A tryptophan in a surface loop is the most distinctive residue of this site on the Immunity 26/phosphotriesterase HocA family protein from Arthrobacter. The binder is an 86-residue miniprotein built mainly of helices. All structures and effects on binding are computed estimates, and none has been tested in the laboratory.

Target sequence: MKDGDVFKIPLGDGRAAVGQVVSSYLSAYYVVIFDFVASEEEVPSLVTEALQSEPLFAGLSRDALFRPGRWQVLENRTVDSRKYLPAYKVGWQVPGEYMVVDFSGERMRPATELEKEILPNRTTLSAAIFEDAVRAHVGLEPWKEFFDELRVGDSVKSADLFDA

Starting binder: RREPDFEKMTPRQLLRFMRQRFQDLYNSIRYPDDDDIRELFEELKDDFEKIISVLKNSPDVDDDQIKLALRLYARFKRFVRRILRR

The two are predicted to dock like this:
Amino acid sequence: MKDGDVFKIPLGDGRAAVGQVVSSYLSAYYVVIFDFVASEEEVPSLVTEALQSEPLFAGLSRDALFRPGRWQVLENRTVDSRKYLPAYKVGWQVPGEYMVVDFSGERMRPATELEKEILPNRTTLSAAIFEDAVRAHVGLEPWKEFFDELRVGDSVKSADLFDA
Amino acid sequence: RREPDFEKMTPRQLLRFMRQRFQDLYNSIRYPDDDDIRELFEELKDDFEKIISVLKNSPDVDDDQIKLALRLYARFKRFVRRILRR
């Protein structure tokens, strides 16, 4: 898997959704999944339409469904990582002390009081959780409260804080 | 799997990696139905053992850095044991 890889997400009913790899962090991949569904057979010819759809979910996915090829790579397209990659807060050695890190963790600085409140912690999730969220979004299984945490939102991005 | 080249990292970079990696793990277990969390535990265990080996063989490391790494690894092992025994 590499940056920009577009992949299909089978839904189990003959349809698939589409995601794209934005970047990686160790063994995990930051993915965006689009609000797009088509027949599994048609998806390879509809990649452009899928990528023009609204981003639906995003986050760090562990690689369990990529390795067996269940999330099959279709092609590679340029992706603007600055649009998606969050910044994070990391607790430090003293209680109440936080650092801001960029997506990769290579750049780090003390967090402001506001940043302590608004920045997320870095988390990685099973790829199955993302697949379940897509299935729930299209009505194939019940919605679970924690799927809301996968929604693409107005999070502060690494580029906002580190790329002046 | 993209894996860091620990032998090319300074002791300070290795300790920073251990802290961030452990914090990431701590924050990642709050989601229910995460069936591959055991795989993540084994990945971190292997990484930390490699880091400690690299530190112990480094001519540039001081004893306090090794002691800190061993304390971080001990905390990680206690944390994993607590989670897996629940």

Every mutation is in the binder, and each mutant is made from the running best and compared with it.

## Mutant 1

Problem: What do Gln13→Arg and Arg16→Gln do in the first helix?

Solution: Predicted binding is stronger, and both are carried forward. Gln13 had no steady contact, whereas Arg13 hydrogen-bonds to the backbone of target Glu106. Gln16 keeps the old arginine's contact with target Met108 and adds Trp92. A neutral side chain may suit that nonpolar patch, though the mutations share the credit.

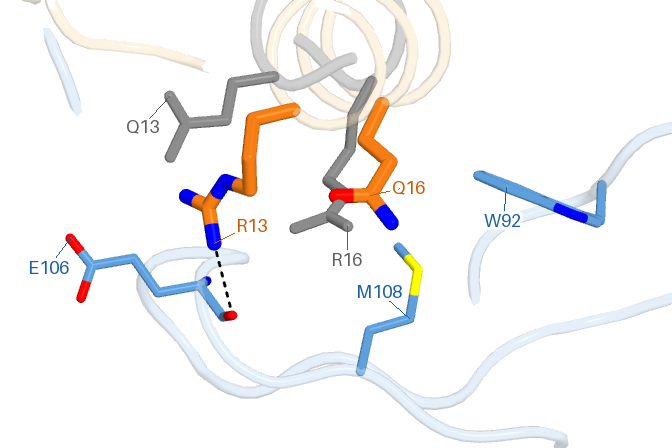
Gln13→Arg and Arg16→Gln with target Trp92, Glu106 and Met108; old side chains are gray, new ones orange and target residues blue. Dashes in these pictures mark polar contacts in a single prediction; the text goes by what most predictions agree on, which may be fewer bonds.

## Mutant 2

Problem: Does reversing a loop charge with Asp33→Lys matter?

Solution: The swap is predicted to be harmless but brings no gain, so Asp33 stays. Neither residue holds a steady contact with the target in this comparison.

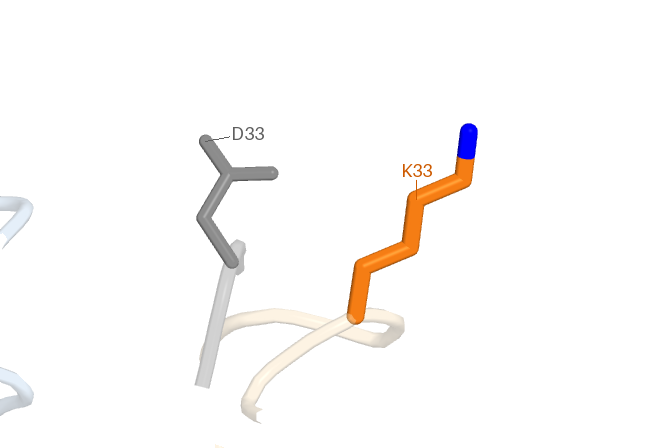
Asp33→Lys, with the old binder laid onto the new pose and no target residue near enough to draw.

## Mutant 3

Problem: How do Asp36→Glu in the second helix and Gln65→Asp in the third fare?

Solution: The pair is predicted to be helpful and joins the running best. Glu36 preserves the salt bridge to target Arg62 and the contact with Ala64, and adds a hydrogen bond to Ser126. Position 65 has no lasting contact either way. Glutamate's extra reach is a plausible explanation, but it is not tested alone.

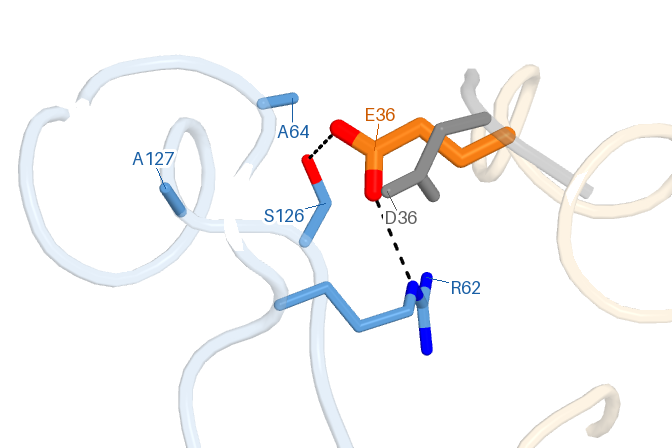
Asp36→Glu with target Arg62, Ala64, Ser126 and Ala127.

## Mutant 4

Problem: What follows from Arg1→Ser at the binder's tip?

Solution: Predicted binding is weaker, so Arg1 stays. The arginine rested against target Ser27. Serine instead forms a backbone hydrogen bond with target Leu26, while binder Arg2 loses its own bond to that residue. The long side chain may help seat this end of the binder.

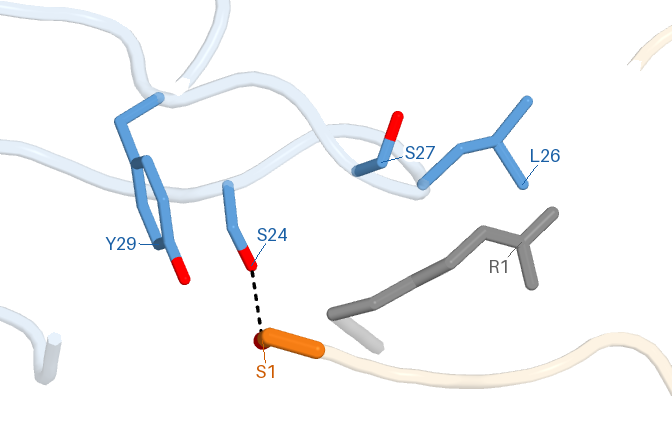
Arg1→Ser with target Ser24, Leu26, Ser27 and Tyr29.

## Mutant 5

Problem: What happens with Arg21→Phe and Ser28→Asn in the first helix?

Solution: Predicted binding is far weaker, and both are dropped. Arg21 lay against target Leu26, and Ser28 hydrogen-bonded to Thr124, including its backbone. The mutant cannot be placed reliably on the target. Asparagine may crowd a spot that fits serine, but phenylalanine could equally be responsible.

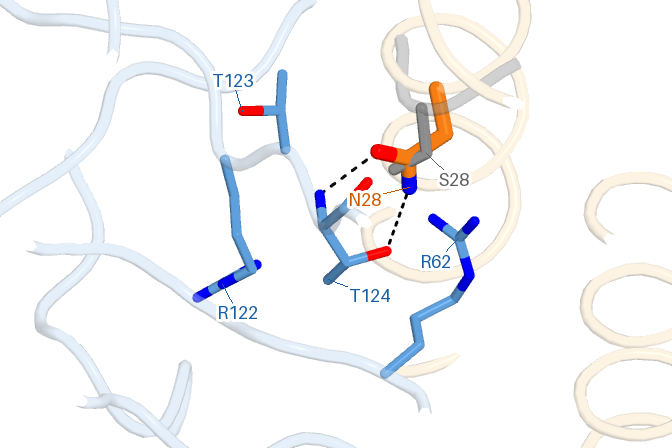
Ser28→Asn with target Arg62, Arg122, Thr123 and Thr124.

## Mutant 6

Problem: What if Arg1→Ser is combined with Gln16→Arg?

Solution: The combination is predicted to be very harmful and is discarded. Position 1 loses target Ser27 and gains no steady partner. Arg16 touches target Met108 as well as Trp92, but binder Arg13 and Arg19 lose their contacts with Glu106 and Gln93, respectively. The setback exceeds that of Ser1 alone, suggesting that arginine suits position 16 less well than glutamine.

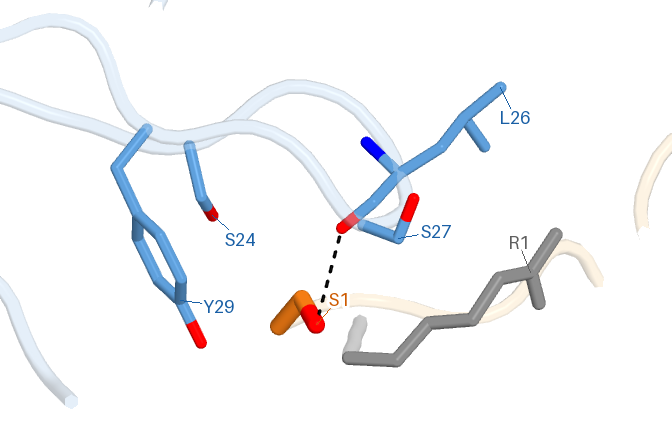
Arg1→Ser with target Ser24, Leu26, Ser27 and Tyr29.

## Mutant 7

Problem: How does the first helix respond to Phe17→Leu and Asp24→Arg?

Solution: Predicted binding is much weaker, and neither is kept. Phe17 leaned on target Leu26, while Asp24 hydrogen-bonded to Tyr25 and formed a salt bridge with Arg122. No trustworthy pose emerges for the mutant. Putting a positive charge opposite Arg122 is a likely cause, although the smaller leucine may contribute.

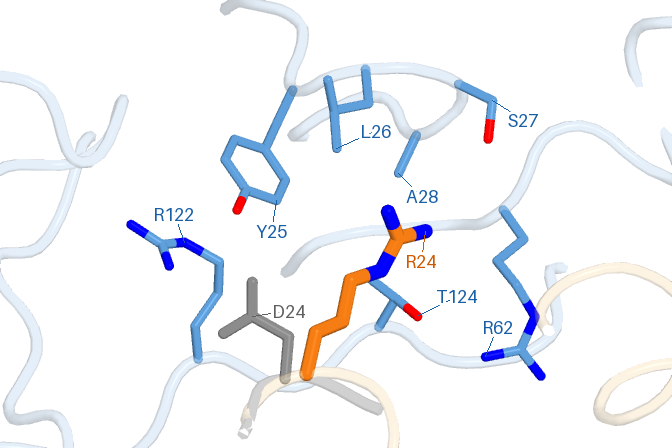
Asp24→Arg, laid onto the earlier design's pose, with target residues including Tyr25, Arg62 and Arg122.

## Mutant 8

Problem: What does the more hydrophobic side chain of Gln16→Met bring?

Solution: It is predicted to be harmful, so Gln16 remains. Methionine extends the contact from target Trp92 to Val90 and Met108, which alone would not explain a setback. However, binder Arg19 loses touch with Trp92 and Gln93, and binder Gln20 with Met108. Methionine may fill the patch at its neighbors' expense.

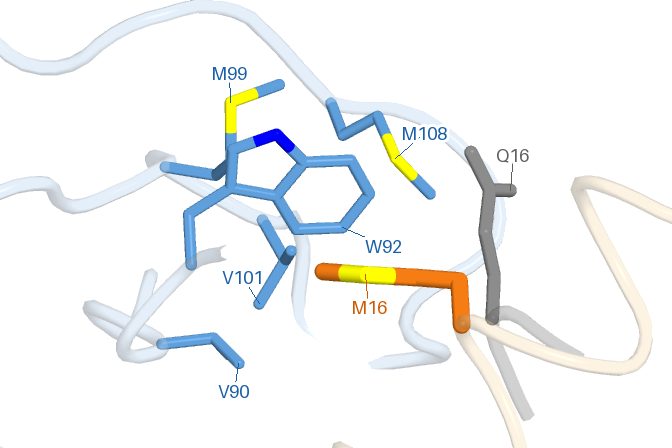
Gln16→Met with target Val90, Trp92, Met99, Val101 and Met108.

## Mutant 9

Problem: What comes of the adjacent mutations Gln20→Arg and Arg21→Leu?

Solution: Predicted binding is far weaker, leaving the running best in place. Gln20 hydrogen-bonded to target Arg122 and the Gly105 backbone, and Arg21 touched Leu26. The mutant's placement is too uncertain to show new contacts. Arg20 might repel Arg122, but both mutants that replace Arg21 fare badly, so that loss may also matter.

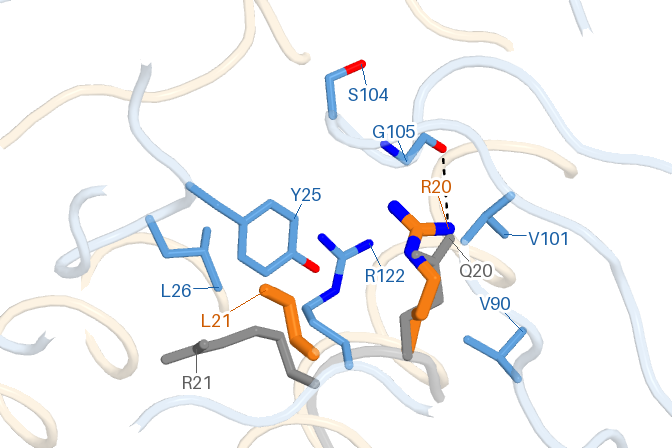
Gln20→Arg and Arg21→Leu with target residues including Tyr25, Leu26, Gly105 and Arg122.

## Mutant 10

Problem: What is the effect of Arg13→Phe with Glu36→Gly?

Solution: These are predicted to be very harmful together and are set aside. Phe13 lacks the arginine's contact with target Glu106. Gly36 only grazes target Arg62, giving up the salt bridge and the hydrogen bond to Ser126, and glycine may also loosen the helix. Binder Gln20 loses its bond to the Gly105 backbone too. The blame cannot be divided between the mutations.

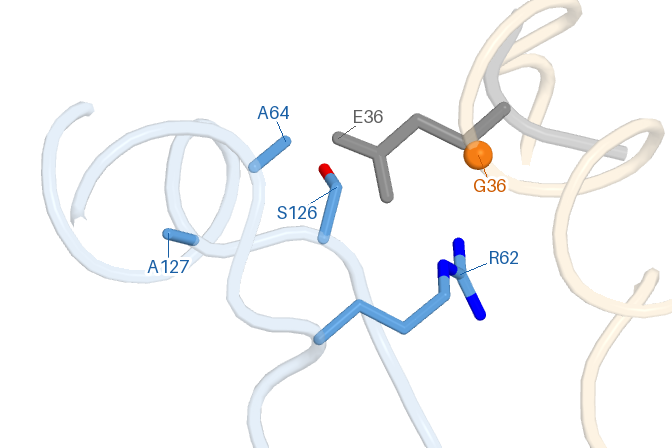
Glu36→Gly with target Arg62, Ala64, Ser126 and Ala127.

## Mutant 11

Problem: Does the conservative mutation Arg2→Lys make a difference?

Solution: Predicted binding is about the same, and Arg2 is retained. The backbone hydrogen bond to target Leu26 gives way to a faint contact, and binder Tyr31 no longer presses against Thr123 and Glu149. These losses appear to cost little.

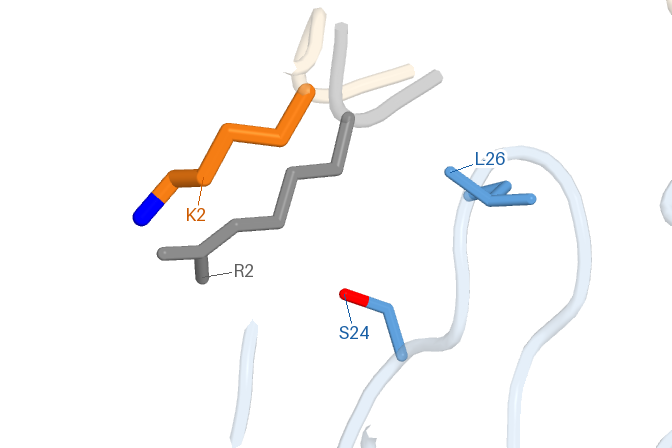
Arg2→Lys with target Ser24 and Leu26.

## Mutant 12

Problem: How does Pro32→Leu affect the loop after the first helix?

Solution: Predicted binding is stronger, and Leu32 enters the running best. Proline touched target Phe146, whereas leucine nestles against Leu125 and Arg62. Its branched, nonpolar side chain probably suits Leu125 and the arginine's hydrocarbon stem. Elsewhere, binder Arg2, Pro4 and Phe17 let go of target Leu26, Phe17 meets Gly105 and Glu106, and Arg13 bonds to the Glu106 backbone, so a wider shift may contribute.

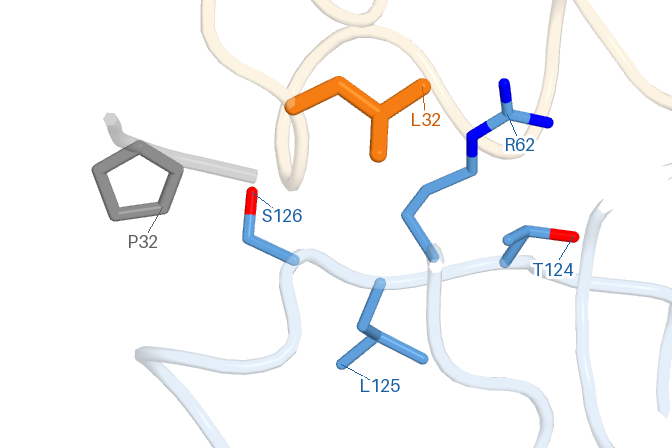
Pro32→Leu, with the old binder laid onto the new pose, beside target Arg62, Thr124, Leu125 and Ser126.

## Mutant 13

Problem: What results from Arg19→Ile and Tyr31→His?

Solution: Predicted binding hardly changes, so neither is adopted. Ile19 sits against target Trp92, which arginine only brushed. His31 loses tyrosine's hydrogen bond to target Glu149 and trades Thr123 for Phe146, but retains Leu125, Ile129 and the backbone bonds to Ser126. Those preserved contacts may be enough.

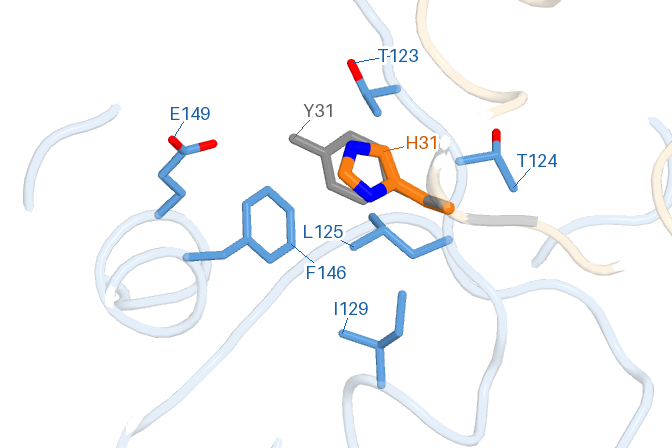
Tyr31→His with target residues including Leu125, Ile129, Phe146 and Glu149.

## Mutant 14

Problem: What if Tyr31→His is paired with Arg2→Lys?

Solution: The pair is predicted to be harmless, without earning a place in the running best. Position 2 loses a marginal contact with target Ser24. His31 gives up target Glu149 and Ile129 and gains Phe146, while still holding Thr123, Leu125 and Ser126. Again, the hydrogen bond to Glu149 seems dispensable.

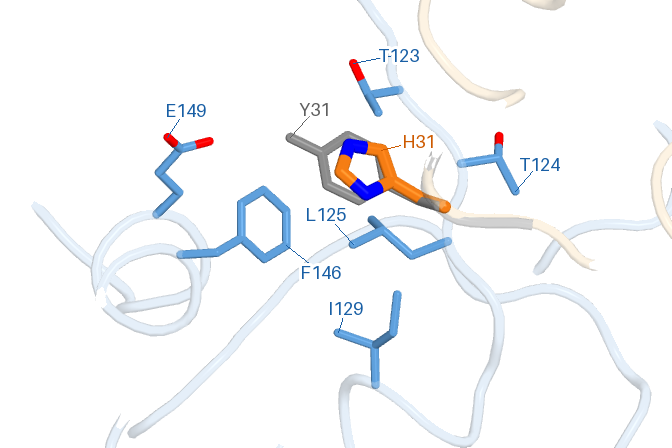
Tyr31→His with target residues including Thr123, Leu125, Phe146 and Glu149.

## Mutant 15

Problem: What does Asp63→Pro do near the start of the third helix?

Solution: Predicted binding is essentially unchanged, and the binder keeps Asp63. Neither side chain engages the target steadily, and proline is often tolerated where a helix begins.

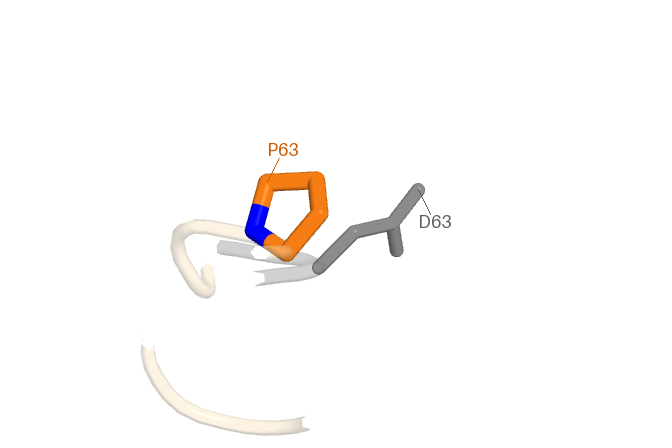
Asp63→Pro, with no target residue near enough to draw.

## Mutant 16

Problem: How does Arg2→Lys fare alongside Leu68→Phe?

Solution: The two are predicted to be neutral and are not carried forward. Lys2 skims target Ser24, as arginine did. Phe68 just reaches target Gln93, where leucine had no steady contact, but the touch is probably too light to matter.

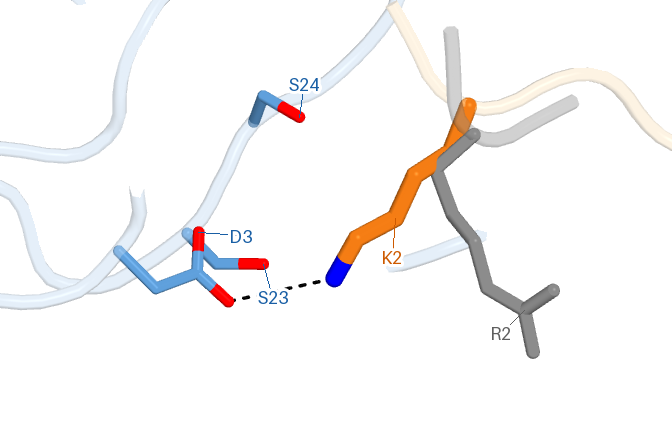
Arg2→Lys with target Asp3, Ser23 and Ser24.

## The overall best

Mutant 12 is the best design, carrying Gln13→Arg, Arg16→Gln, Pro32→Leu, Asp36→Glu and Gln65→Asp. Its predicted binding is far stronger than that of the starting binder, and its interface is modeled with confidence.

Final binder: RREPDFEKMTPRRLLQFMRQRFQDLYNSIRYLDDDEIRELFEELKDDFEKIISVLKNSPDVDDDDIKLALRLYARFKRFVRRILRR

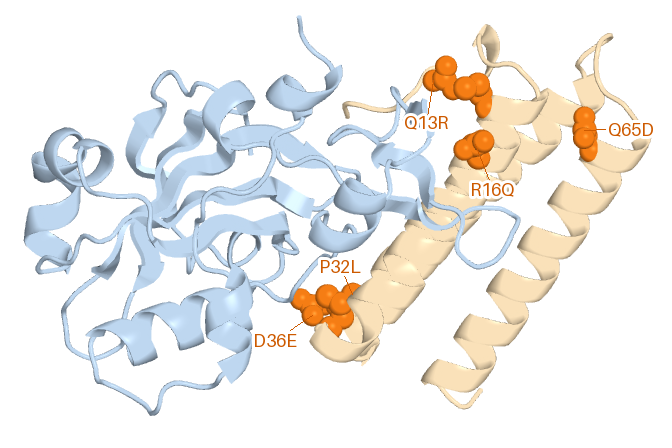
The whole final complex, with the target pale blue, the binder pale orange and side chains that differ from the start as orange spheres.

## What the target wants

The predictions favor a first helix with a polar center: binder Gln20 and Asp24 facing target Arg122, Arg21 beside Tyr25 and Leu26, and a small Ser28 bonding to Thr124. Arg13 reaches target Glu106, with Phe17 alongside. These preferences rest on paired mutations, so their individual weights are uncertain. Against target Trp92 and Met108, position 16 does better with glutamine than with methionine or, apparently, arginine.

Around target Leu125, the models favor leucine at binder position 32 and a ring at 31, either tyrosine or histidine. The second helix presents acidic side chains to a basic patch: Glu36 lies against target Arg62 and bonds to Ser126, while Glu39 and Glu43, never varied, form salt bridges with Arg62, and Glu39 also with Arg67.

The predictions argue against positive charges opposite target Arg122, replacing binder Arg21 with a hydrophobic residue, and trimming Glu36 to glycine, though each comes with a second mutation. Shortening Arg1 to serine is predicted to be harmful by itself. Binder positions 2, 19, 33, 63 and 68 appear to tolerate the substitutions tried.